Side-chain preferences of a nanobody at the surface of a HEAT repeat protein

A surface that mixes exposed hydrocarbon with charge poses a chemical problem: a binder must cover the nonpolar groups without stripping water from polar ones that it cannot compensate. The site studied here, on a HEAT repeat domain-containing protein from Planctomycetales, was of this kind. Its helices displayed Leu55, Leu86, Phe119 and Met155 among polar and charged residues such as Gln59, Arg85, Asn93 and Asp118. All structures and binding outcomes described here came from calculation, and none from experiment.

Target sequence: MPTLDEIKDTLWLYSTHQQNPSQVDEAHAALNGFGDLVIDGLIWGLQHSNIDLKLLALQLLQENFDDAKRALPAVRALITDDEDRLVRVTAINTLNVMGDSSCDLIPLLSPRLESDDDFERFLAAANLWRSSRSEDAYVVLRRESAQEGSPLAVMADDFLKNS

Starting nanobody sequence: QVQLQESGGGLVQPGGSLRLSCAASGSDLPPLDMGWYRQAPGKQREQVATISVSRNTNYADSVKGRFTISRDNAKNTVYLQMNSLKPEDTAVYYCNAVNITSRGRLYSSWGQGTQVTVSS

A model of the two together, with the target as the first chain:
Amino acid sequence: MPTLDEIKDTLWLYSTHQQNPSQVDEAHAALNGFGDLVIDGLIWGLQHSNIDLKLLALQLLQENFDDAKRALPAVRALITDDEDRLVRVTAINTLNVMGDSSCDLIPLLSPRLESDDDFERFLAAANLWRSSRSEDAYVVLRRESAQEGSPLAVMADDFLKNS
Amino acid sequence: QVQLQESGGGLVQPGGSLRLSCAASGSDLPPLDMGWYRQAPGKQREQVATISVSRNTNYADSVKGRFTISRDNAKNTVYLQMNSLKPEDTAVYYCNAVNITSRGRLYSSWGQGTQVTVSS
Repeated sequence: MPTLDEIKDTLWLYSTHQQNPSQVDEAHAALNGFGDLVIDGLIWGLQHSNIDLKLLALQLLQENFDDAKRALPAVRALITDDEDRLVRVTAINTLNVMGDSSCDLIPLLSPRLESDDDFERFLAAANLWRSSRSEDAYVVLRRESAQEGSPLAVMADDFLKNS
Repeated sequence: QVQLQESGGGLVQPGGSLRLSCAASGSDLPPLDMGWYRQAPGKQREQVATISVSRNTNYADSVKGRFTISRDNAKNTVYLQMNSLKPEDTAVYYCNAVNITSRGRLYSSWGQGTQVTVSS
């Protein structure tokens, strides 16, 4: 029977190396053999102080694990000013990929619409537009979509069309 | 897959300067975000500076006014000009690039790191 400690060891193994899609796929494959405790291990990773564990756990939650939505509260908890920027923006993206609609995201994400960080602002706006059709998010996405030569503009336009 | 190659680290006296470079290869599209993290012995990796594909920049408070990040999108290369270096800047500096898949998933690529040592 797989144990939580074995899941933690697997997360450590893959978290301390360069993270690319093939390494995430390898970690995902290794965890498929551990059964029901995988989500508990991912929640542990999200709550750990180590940035690499947080990033790996976020990336793994974008894969198809049974019961993955149980981790959504831990993902939301990473969206704070005190958190590392890369962890925070990856968490916002993870909510969008997982399709989080289990709670009102406006109080969590609306402050991020004011961020000086264009990538964070875009990801927050995309999520709020998907989840709640926030008027403030629409304004941000329209502003971004109008900027010539920006790859973020293409992404903003795609989010507006796919809603 | 995106591969990152850092260069430009070394030993420098306090008050000195270094310029780090990082070239991304293995992708036709420029990364959405590139930047530098650093890790001192016994400490967690921390953000130093990032620059988006639109050249929007972000800096850790500890380096504002001393470090300048820039990027060349045609070469998929990011640069970090480090001035007025202090002993507390001593760390391994890791290049980071953030890409997105066609399914909307963000992933990070990391370099192997380059040592910066500031000592008298």

Residues are numbered sequentially along each chain, without an antibody numbering scheme. The 120-residue nanobody met the target with its three variable loops, CDR1 to CDR3, and with part of its framework. At each step, a script mutated the nanobody that had fared best up to then, called the reference, and the variant was compared with it. The starting design was the first reference.

Step 1. The mutation N56D replaced a CDR2 asparagine that lay against target Asp118 and hydrogen bonded to its backbone. Predicted binding was reduced, and the mutation was dropped. Asp56 kept both interactions but placed its carboxylate near that of Asp118. Since asparagine and aspartate are almost identical in shape, charge repulsion was the likely cause.

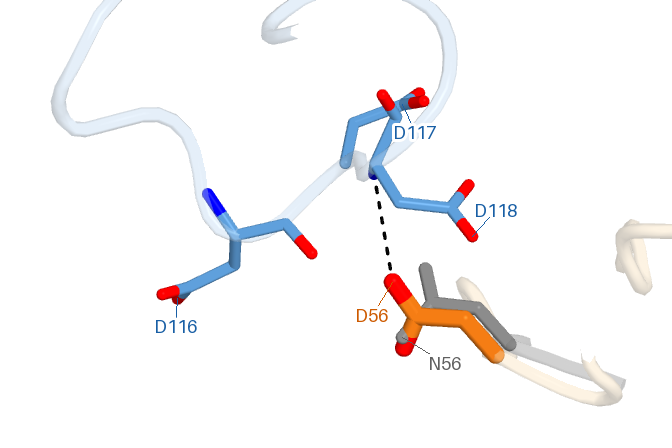
N56D beside target Asp116, Asp117 and Asp118, with the old side chain in gray, the new one in orange and target residues in blue. Throughout, dashed lines are the polar contacts of just the one model drawn; only those that persist from model to model count as bonds in the text.

Step 2. V53L in CDR2 was combined with S109G in CDR3. Val53 had rested on target Pro151, while Ser109 had no lasting partner. The pair scored below the reference and was discarded. Leu53 still met Pro151 and Gly109 only grazed target Gln19, but the nanobody's Asn56 and Asn58 lost interactions with target Asp118 and Asp117, respectively. The longer leucine may have displaced CDR2, or glycine may have loosened CDR3; the two effects could not be separated.

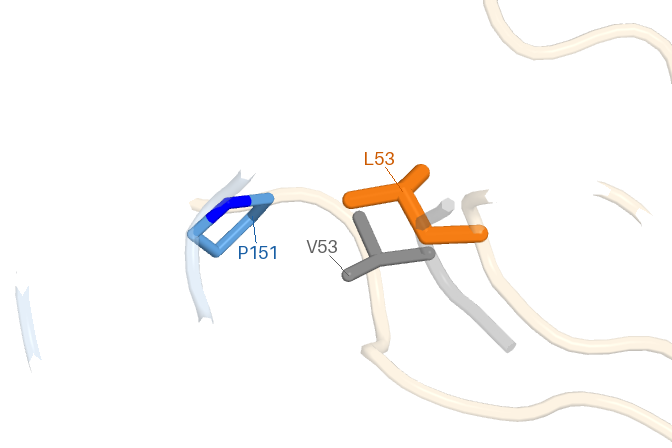
V53L with target Pro151.

Step 3. N56G and L106A shortened two side chains: the asparagine beside target Asp118, and a CDR3 leucine that lay against target Asn93 and Phe119. The calculation strongly disfavored this variant, and the reference stood. No reliable bound arrangement emerged, so there were no new contacts to inspect. Removing both a polar contact and a hydrophobic one plausibly left too little support, although neither mutation could be blamed individually.

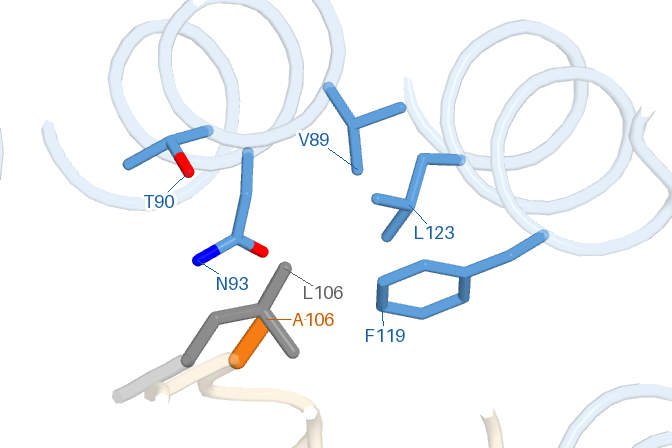
L106A with target Val89, Thr90, Asn93, Phe119 and Leu123.

Step 4. S108L altered a CDR3 serine that only brushed target Gln19, Asn20, Gln59 and Leu86. It was predicted to improve binding, and the variant became the reference. Leu108 settled against target Leu55, Gln59 and Leu86, probably burying nonpolar surface that the small, polar serine had left poorly covered. The nanobody also shifted on the target, and the improvement came despite its Leu32 leaving target Phe119 and Met155 and its Asp33 losing a salt bridge to target Arg85.

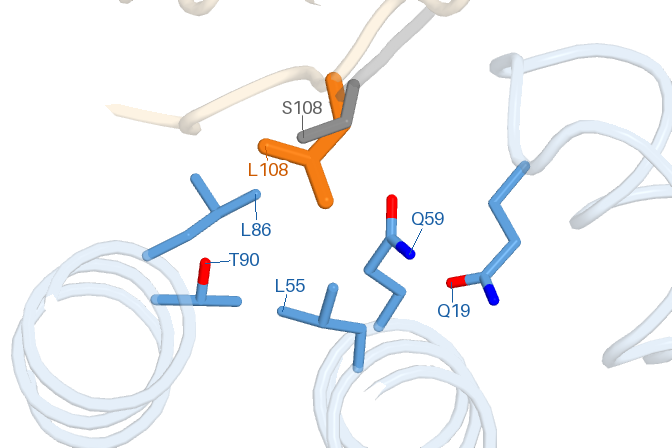
S108L with target Gln19, Leu55, Gln59, Leu86 and Thr90.

Step 5. P31L and V98M changed a CDR1 proline touching target Pro151 and a CDR3 valine touching target Phe119. Predicted binding was essentially unchanged, so neither was retained. Met98 reached target Leu86 and Val89 as well as Phe119, whereas Leu31 found no steady partner and the nanobody's Pro30 took over at Pro151. Gains and losses may have cancelled, or both mutations may have mattered little.

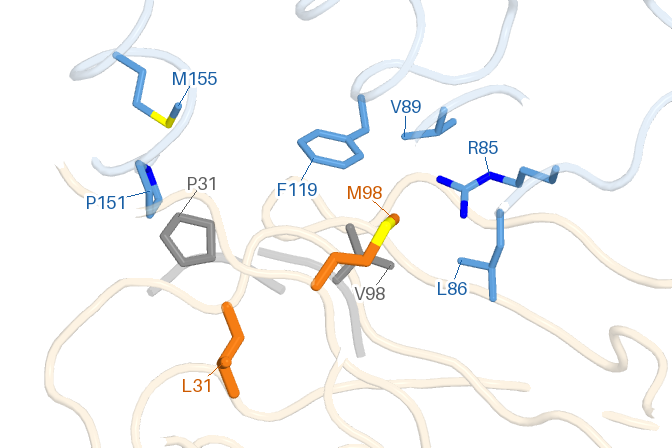
V98M and P31L with target Arg85, Leu86, Val89, Phe119, Pro151 and Met155.

Step 6. L108R exchanged the leucine nestled against target Leu55, Gln59 and Leu86 for a charged residue. The variant scored far below the reference and was rejected. The nanobody shifted, with Arg108 forming a salt bridge to target Asp52 and a backbone hydrogen bond to Asn20 while still touching Leu55 and Leu86. These polar interactions probably could not repay the cost of drawing a guanidinium group out of water and into a largely nonpolar patch.

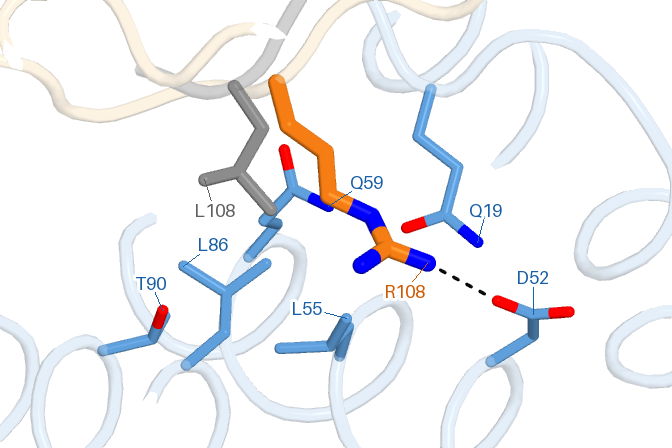
L108R with target Gln19, Asp52, Leu55, Gln59, Leu86 and Thr90.

Step 7. In the reference, Leu106 of CDR3 lay against target Val89 and Asn93, and its backbone hydrogen bonded to Asn93. The mutation L106K was predicted to diminish binding sharply and was not kept. The model could no longer place the nanobody with confidence. Lysine offers hydrocarbon but ends in a charge, so the result suggested a need for a nonpolar side chain here, consistent with the loss seen when alanine was tried alongside N56G.

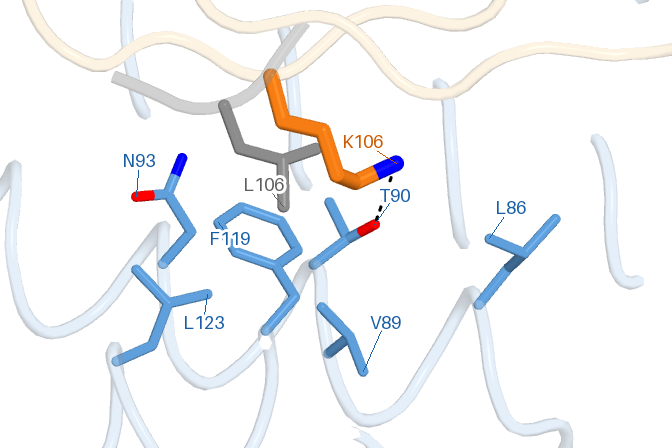
L106K with target Leu86, Val89, Thr90, Asn93, Phe119 and Leu123.

Step 8. R105Q replaced a CDR3 arginine that formed a salt bridge with target Glu63 and both touched and hydrogen bonded to Gln62. The calculation favored the glutamine, which was carried forward in a new reference. Gln105 hydrogen bonded to the backbone of Gln62, without the salt bridge. In CDR1, Leu32 returned to target Phe119 and Met155, and Asp33 again paired with target Arg85. The gain may have come from this reseating of the nanobody, since the local contacts alone did not explain it.

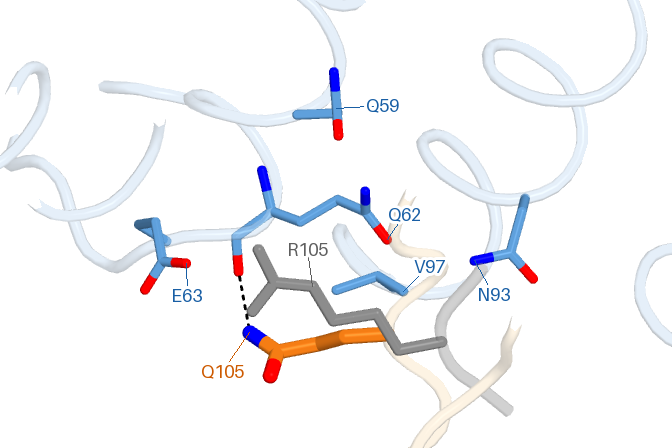
R105Q with target Gln59, Gln62, Glu63, Asn93 and Val97.

Step 9. L32E and L108P were introduced together. Leu32 had covered target Phe119 and Met155, and Leu108 had touched target Leu55, Gln59 and Leu86 while hydrogen bonding to Gln59 through its backbone. Predicted binding was reduced, leaving the reference in place. Both new side chains kept the same neighbors, but Glu32 set a charge against nonpolar groups, and Pro108, which has no backbone NH, lost the hydrogen bond. Either defect could have accounted for the result.

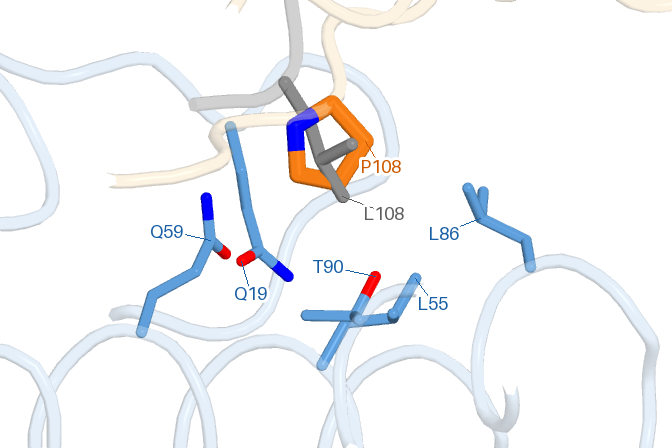
L108P with target Gln19, Leu55, Gln59, Leu86 and Thr90.

Step 10. L32F put an aromatic ring in place of the CDR1 leucine lying on target Phe119 and Met155. It was predicted to impair binding and was set aside. Phe32 kept those partners and added target Leu152, but in CDR2, Val53 lost its own contact with Leu152 and Thr50 parted from target Arg85. The rigid ring may have crowded the neighboring loop, taking over surface that was already covered.

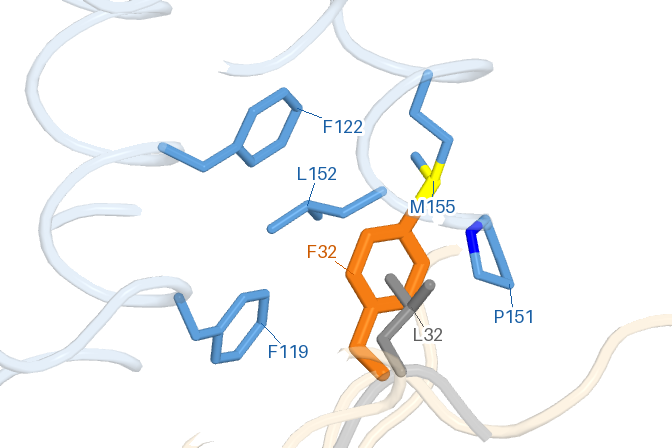
L32F with target Phe119, Phe122, Pro151, Leu152 and Met155.

Step 11. S54D changed a CDR2 serine that hydrogen bonded to Ser150 in a target loop. The variant scored about level with the reference and was not adopted. Asp54 preserved the hydrogen bond and made closer contact with Ser150 and Leu152, but it also approached the like charge of target Asp118. The added packing perhaps offset the repulsion.

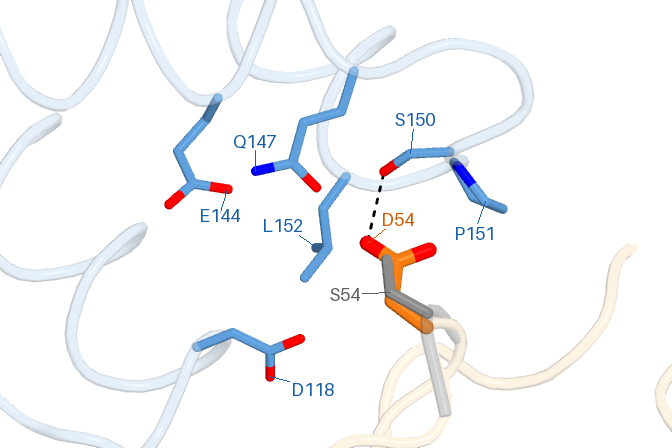
S54D with target Asp118, Glu144, Gln147, Ser150, Pro151 and Leu152.

Step 12. S109Q lengthened a CDR3 serine that made only glancing contact with target Asn20. The calculation was indifferent to it, and serine was retained. Gln109 reached target Pro21, while the nanobody's Gln1 lost contact with that residue and Leu108 lost its backbone hydrogen bond to target Gln59. Exchanging one peripheral contact for another apparently offered little.

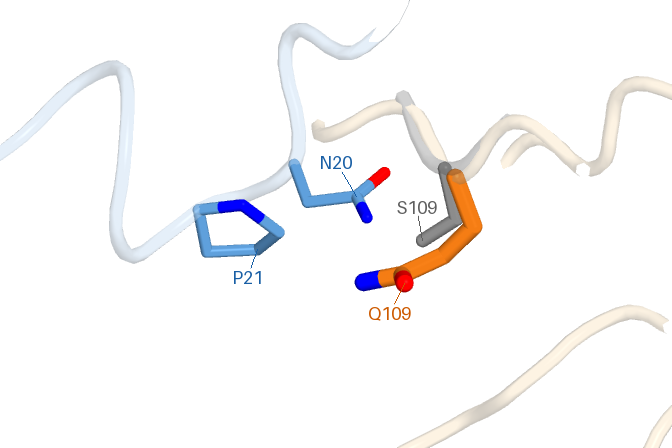
S109Q with target Asn20 and Pro21.

Step 13. N56T and L108V introduced two beta-branched residues. Asn56 had lain against target Asp118 and bonded to its backbone, and Leu108 had contacted target Leu55, Gln59 and Leu86. Together the mutations were predicted to boost binding, and both entered the reference. Thr56 hydrogen bonded to Asp118 itself, as suits a neutral hydroxyl beside a carboxylate. Val108 gave up side-chain contact with Leu55 and Gln59 but kept Leu86 and the backbone bond to Gln59. Framework Tyr37 also gained a hydrogen bond to target Asp84. The fit may have improved at either position, as neither mutation was tested alone.

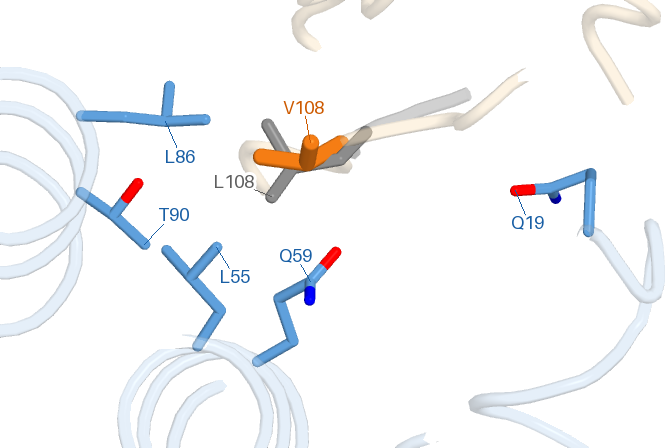
L108V with target Gln19, Leu55, Gln59, Leu86 and Thr90.

Step 14. V98I and I100V moved a methylene group's worth of bulk between two CDR3 positions. Both original residues touched target Phe119, and Ile100 also reached Met155. The calculation disfavored the exchange, which was dropped. Ile98 added target Leu86, but Val100 had no persistent contact, and the nanobody's Leu106 lost touch with target Thr90. Valine was probably too short at position 100, although crowding by Ile98 could not be excluded.

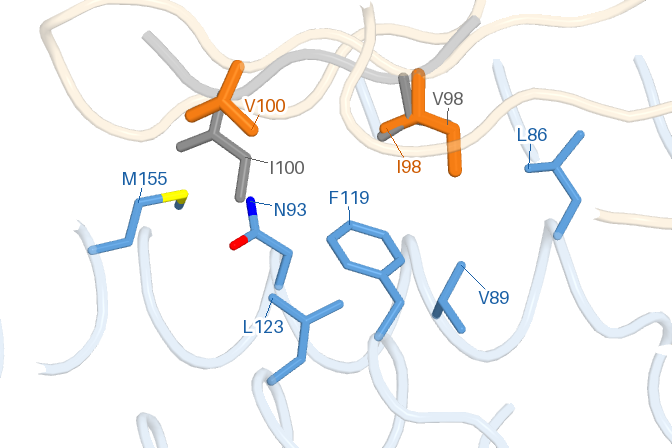
V98I and I100V with target Leu86, Val89, Asn93, Phe119, Leu123 and Met155.

Step 15. Q105R restored arginine in place of the glutamine that touched target Gln62 and bonded to its backbone. Predicted binding was about the same, so glutamine stayed. Arg105 kept these interactions and recovered the salt bridge with target Glu63, while framework Arg45 lost a hydrogen bond to target His17. As in step 8, the salt bridge brought no net benefit, perhaps because water competes well for such charges. The earlier advantage of glutamine seemed to depend on the surrounding sequence.

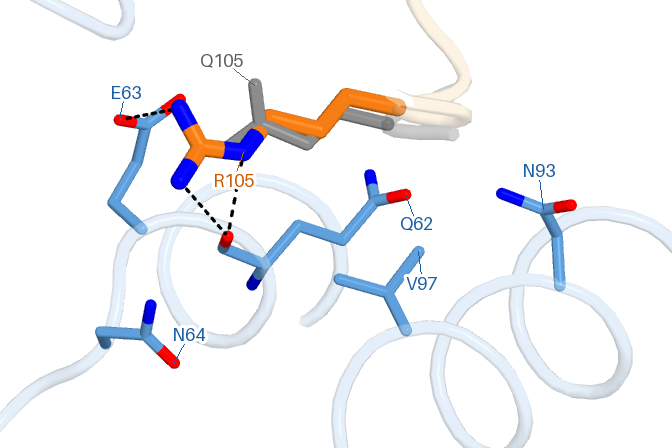
Q105R with target Gln62, Glu63, Asn64, Asn93 and Val97.

Step 16. G104Y added a large side chain to a CDR3 glycine whose backbone hydrogen bonded to target Asn93. This variant scored below the reference and went no further. Tyr104 kept that bond, lay against target Met155 and Phe159, and hydrogen bonded to Asp158. However, the nanobody's Ile100 separated from target Phe119, and its Pro30 from target Pro151. The ring may have displaced useful contacts, or the loop may have needed a backbone conformation that glycine adopts more easily.

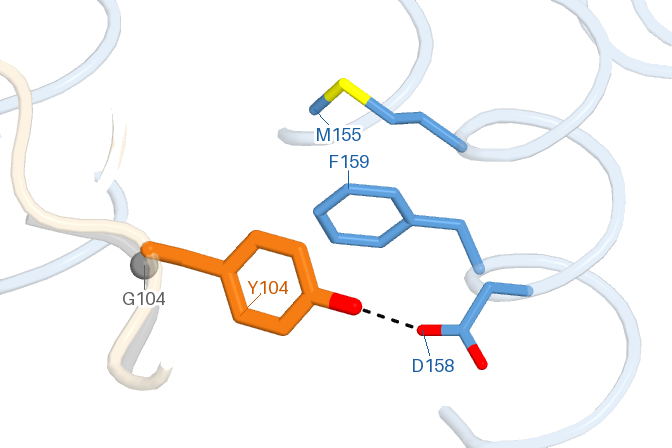
G104Y with target Met155, Asp158 and Phe159.

Step 17. I100M substituted a flexible, unbranched side chain for the isoleucine spanning target Phe119 and Met155. It was predicted neither to improve nor to impair binding appreciably, and isoleucine was kept. Met100 held Met155 but not Phe119. Together with step 14, this suggested that enough nonpolar reach to meet Met155 mattered more than exact shape.

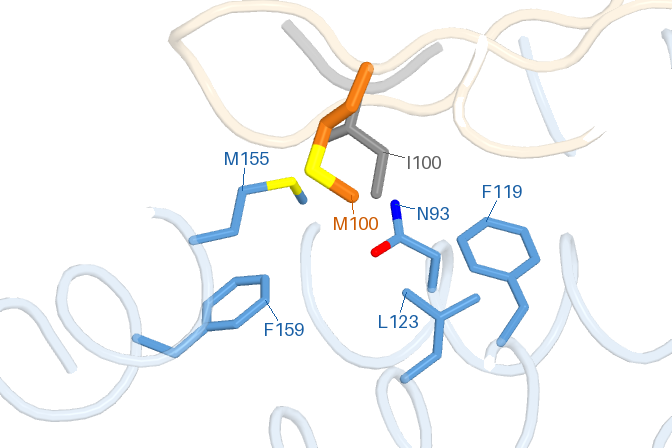
I100M with target Asn93, Phe119, Leu123, Met155 and Phe159.

Step 18. S54Q extended the CDR2 serine bonded to target Ser150. The variant scored on a par with the reference, which remained as it was. Gln54 hydrogen bonded to target Asp118, Glu144 and Ser150 and touched Leu152, while the nanobody's Pro30 left target Pro151. The new bonds probably did little more than replace bonds to water. Serine, aspartate and glutamine all preserved the link to Ser150 and fared alike.

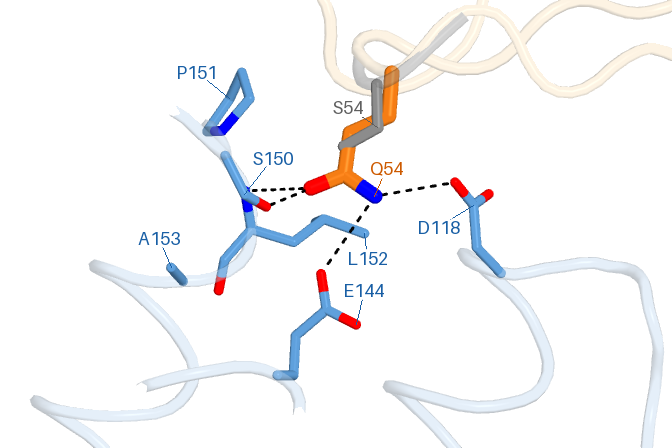
S54Q with target Asp118, Glu144, Ser150, Pro151, Leu152 and Ala153.

The best design overall was the reference established in step 13. It differed from the start by N56T, R105Q and S108V, the last reached by way of leucine. Its predicted binding was greatly improved over the start, and its interface was modelled with confidence.

Final nanobody sequence: QVQLQESGGGLVQPGGSLRLSCAASGSDLPPLDMGWYRQAPGKQREQVATISVSRTTNYADSVKGRFTISRDNAKNTVYLQMNSLKPEDTAVYYCNAVNITSRGQLYVSWGQGTQVTVSS

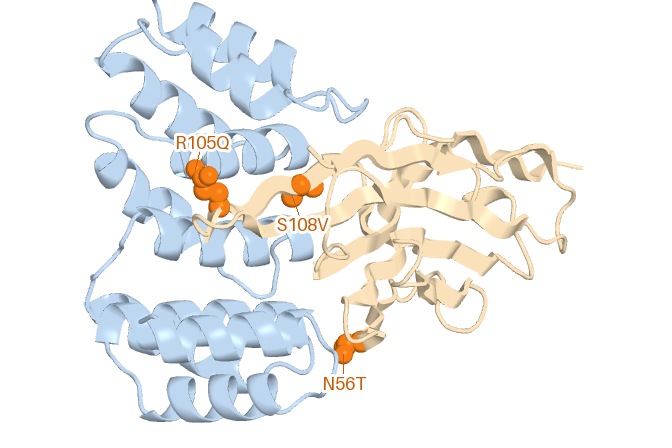
The whole final complex, with the target in pale blue, the nanobody in pale orange and the side chains that differ from the start as orange spheres.

Taken together, the predictions favored an interface carried by medium-sized aliphatic side chains. These were Leu106 against target Thr90, Asn93 and Phe119; leucine or valine at nanobody position 108 against target Leu86, with a backbone able to bond to Gln59; and Leu32, with isoleucine or methionine at 100, over the patch formed by target Phe119 and Met155. Around this core, the calculation favored glycine at nanobody position 104 and a neutral hydrogen-bonding residue, threonine or asparagine, at 56 beside target Asp118. Positions 54 and 109 tolerated the polar residues tried, and glutamine at 105 served at least as well as arginine. The nanobody's Asp33, Tyr37, Arg45 and Trp110 also engaged the target, at Arg85, Asp84, Asp52 and Leu86 respectively, but were never varied.

The predictions argued most strongly against positive charge at nanobody positions 106 and 108, and also against aspartate at 56 and aromatic bulk at 32 or 104. Evidence from paired mutations cautioned, less firmly, against shortening 100 or 106, and against glutamate at 32 or proline at 108. On this target, the calculation favored covering nonpolar surface without displacing neighboring contacts, and gave little reward for additional salt bridges or peripheral hydrogen bonds.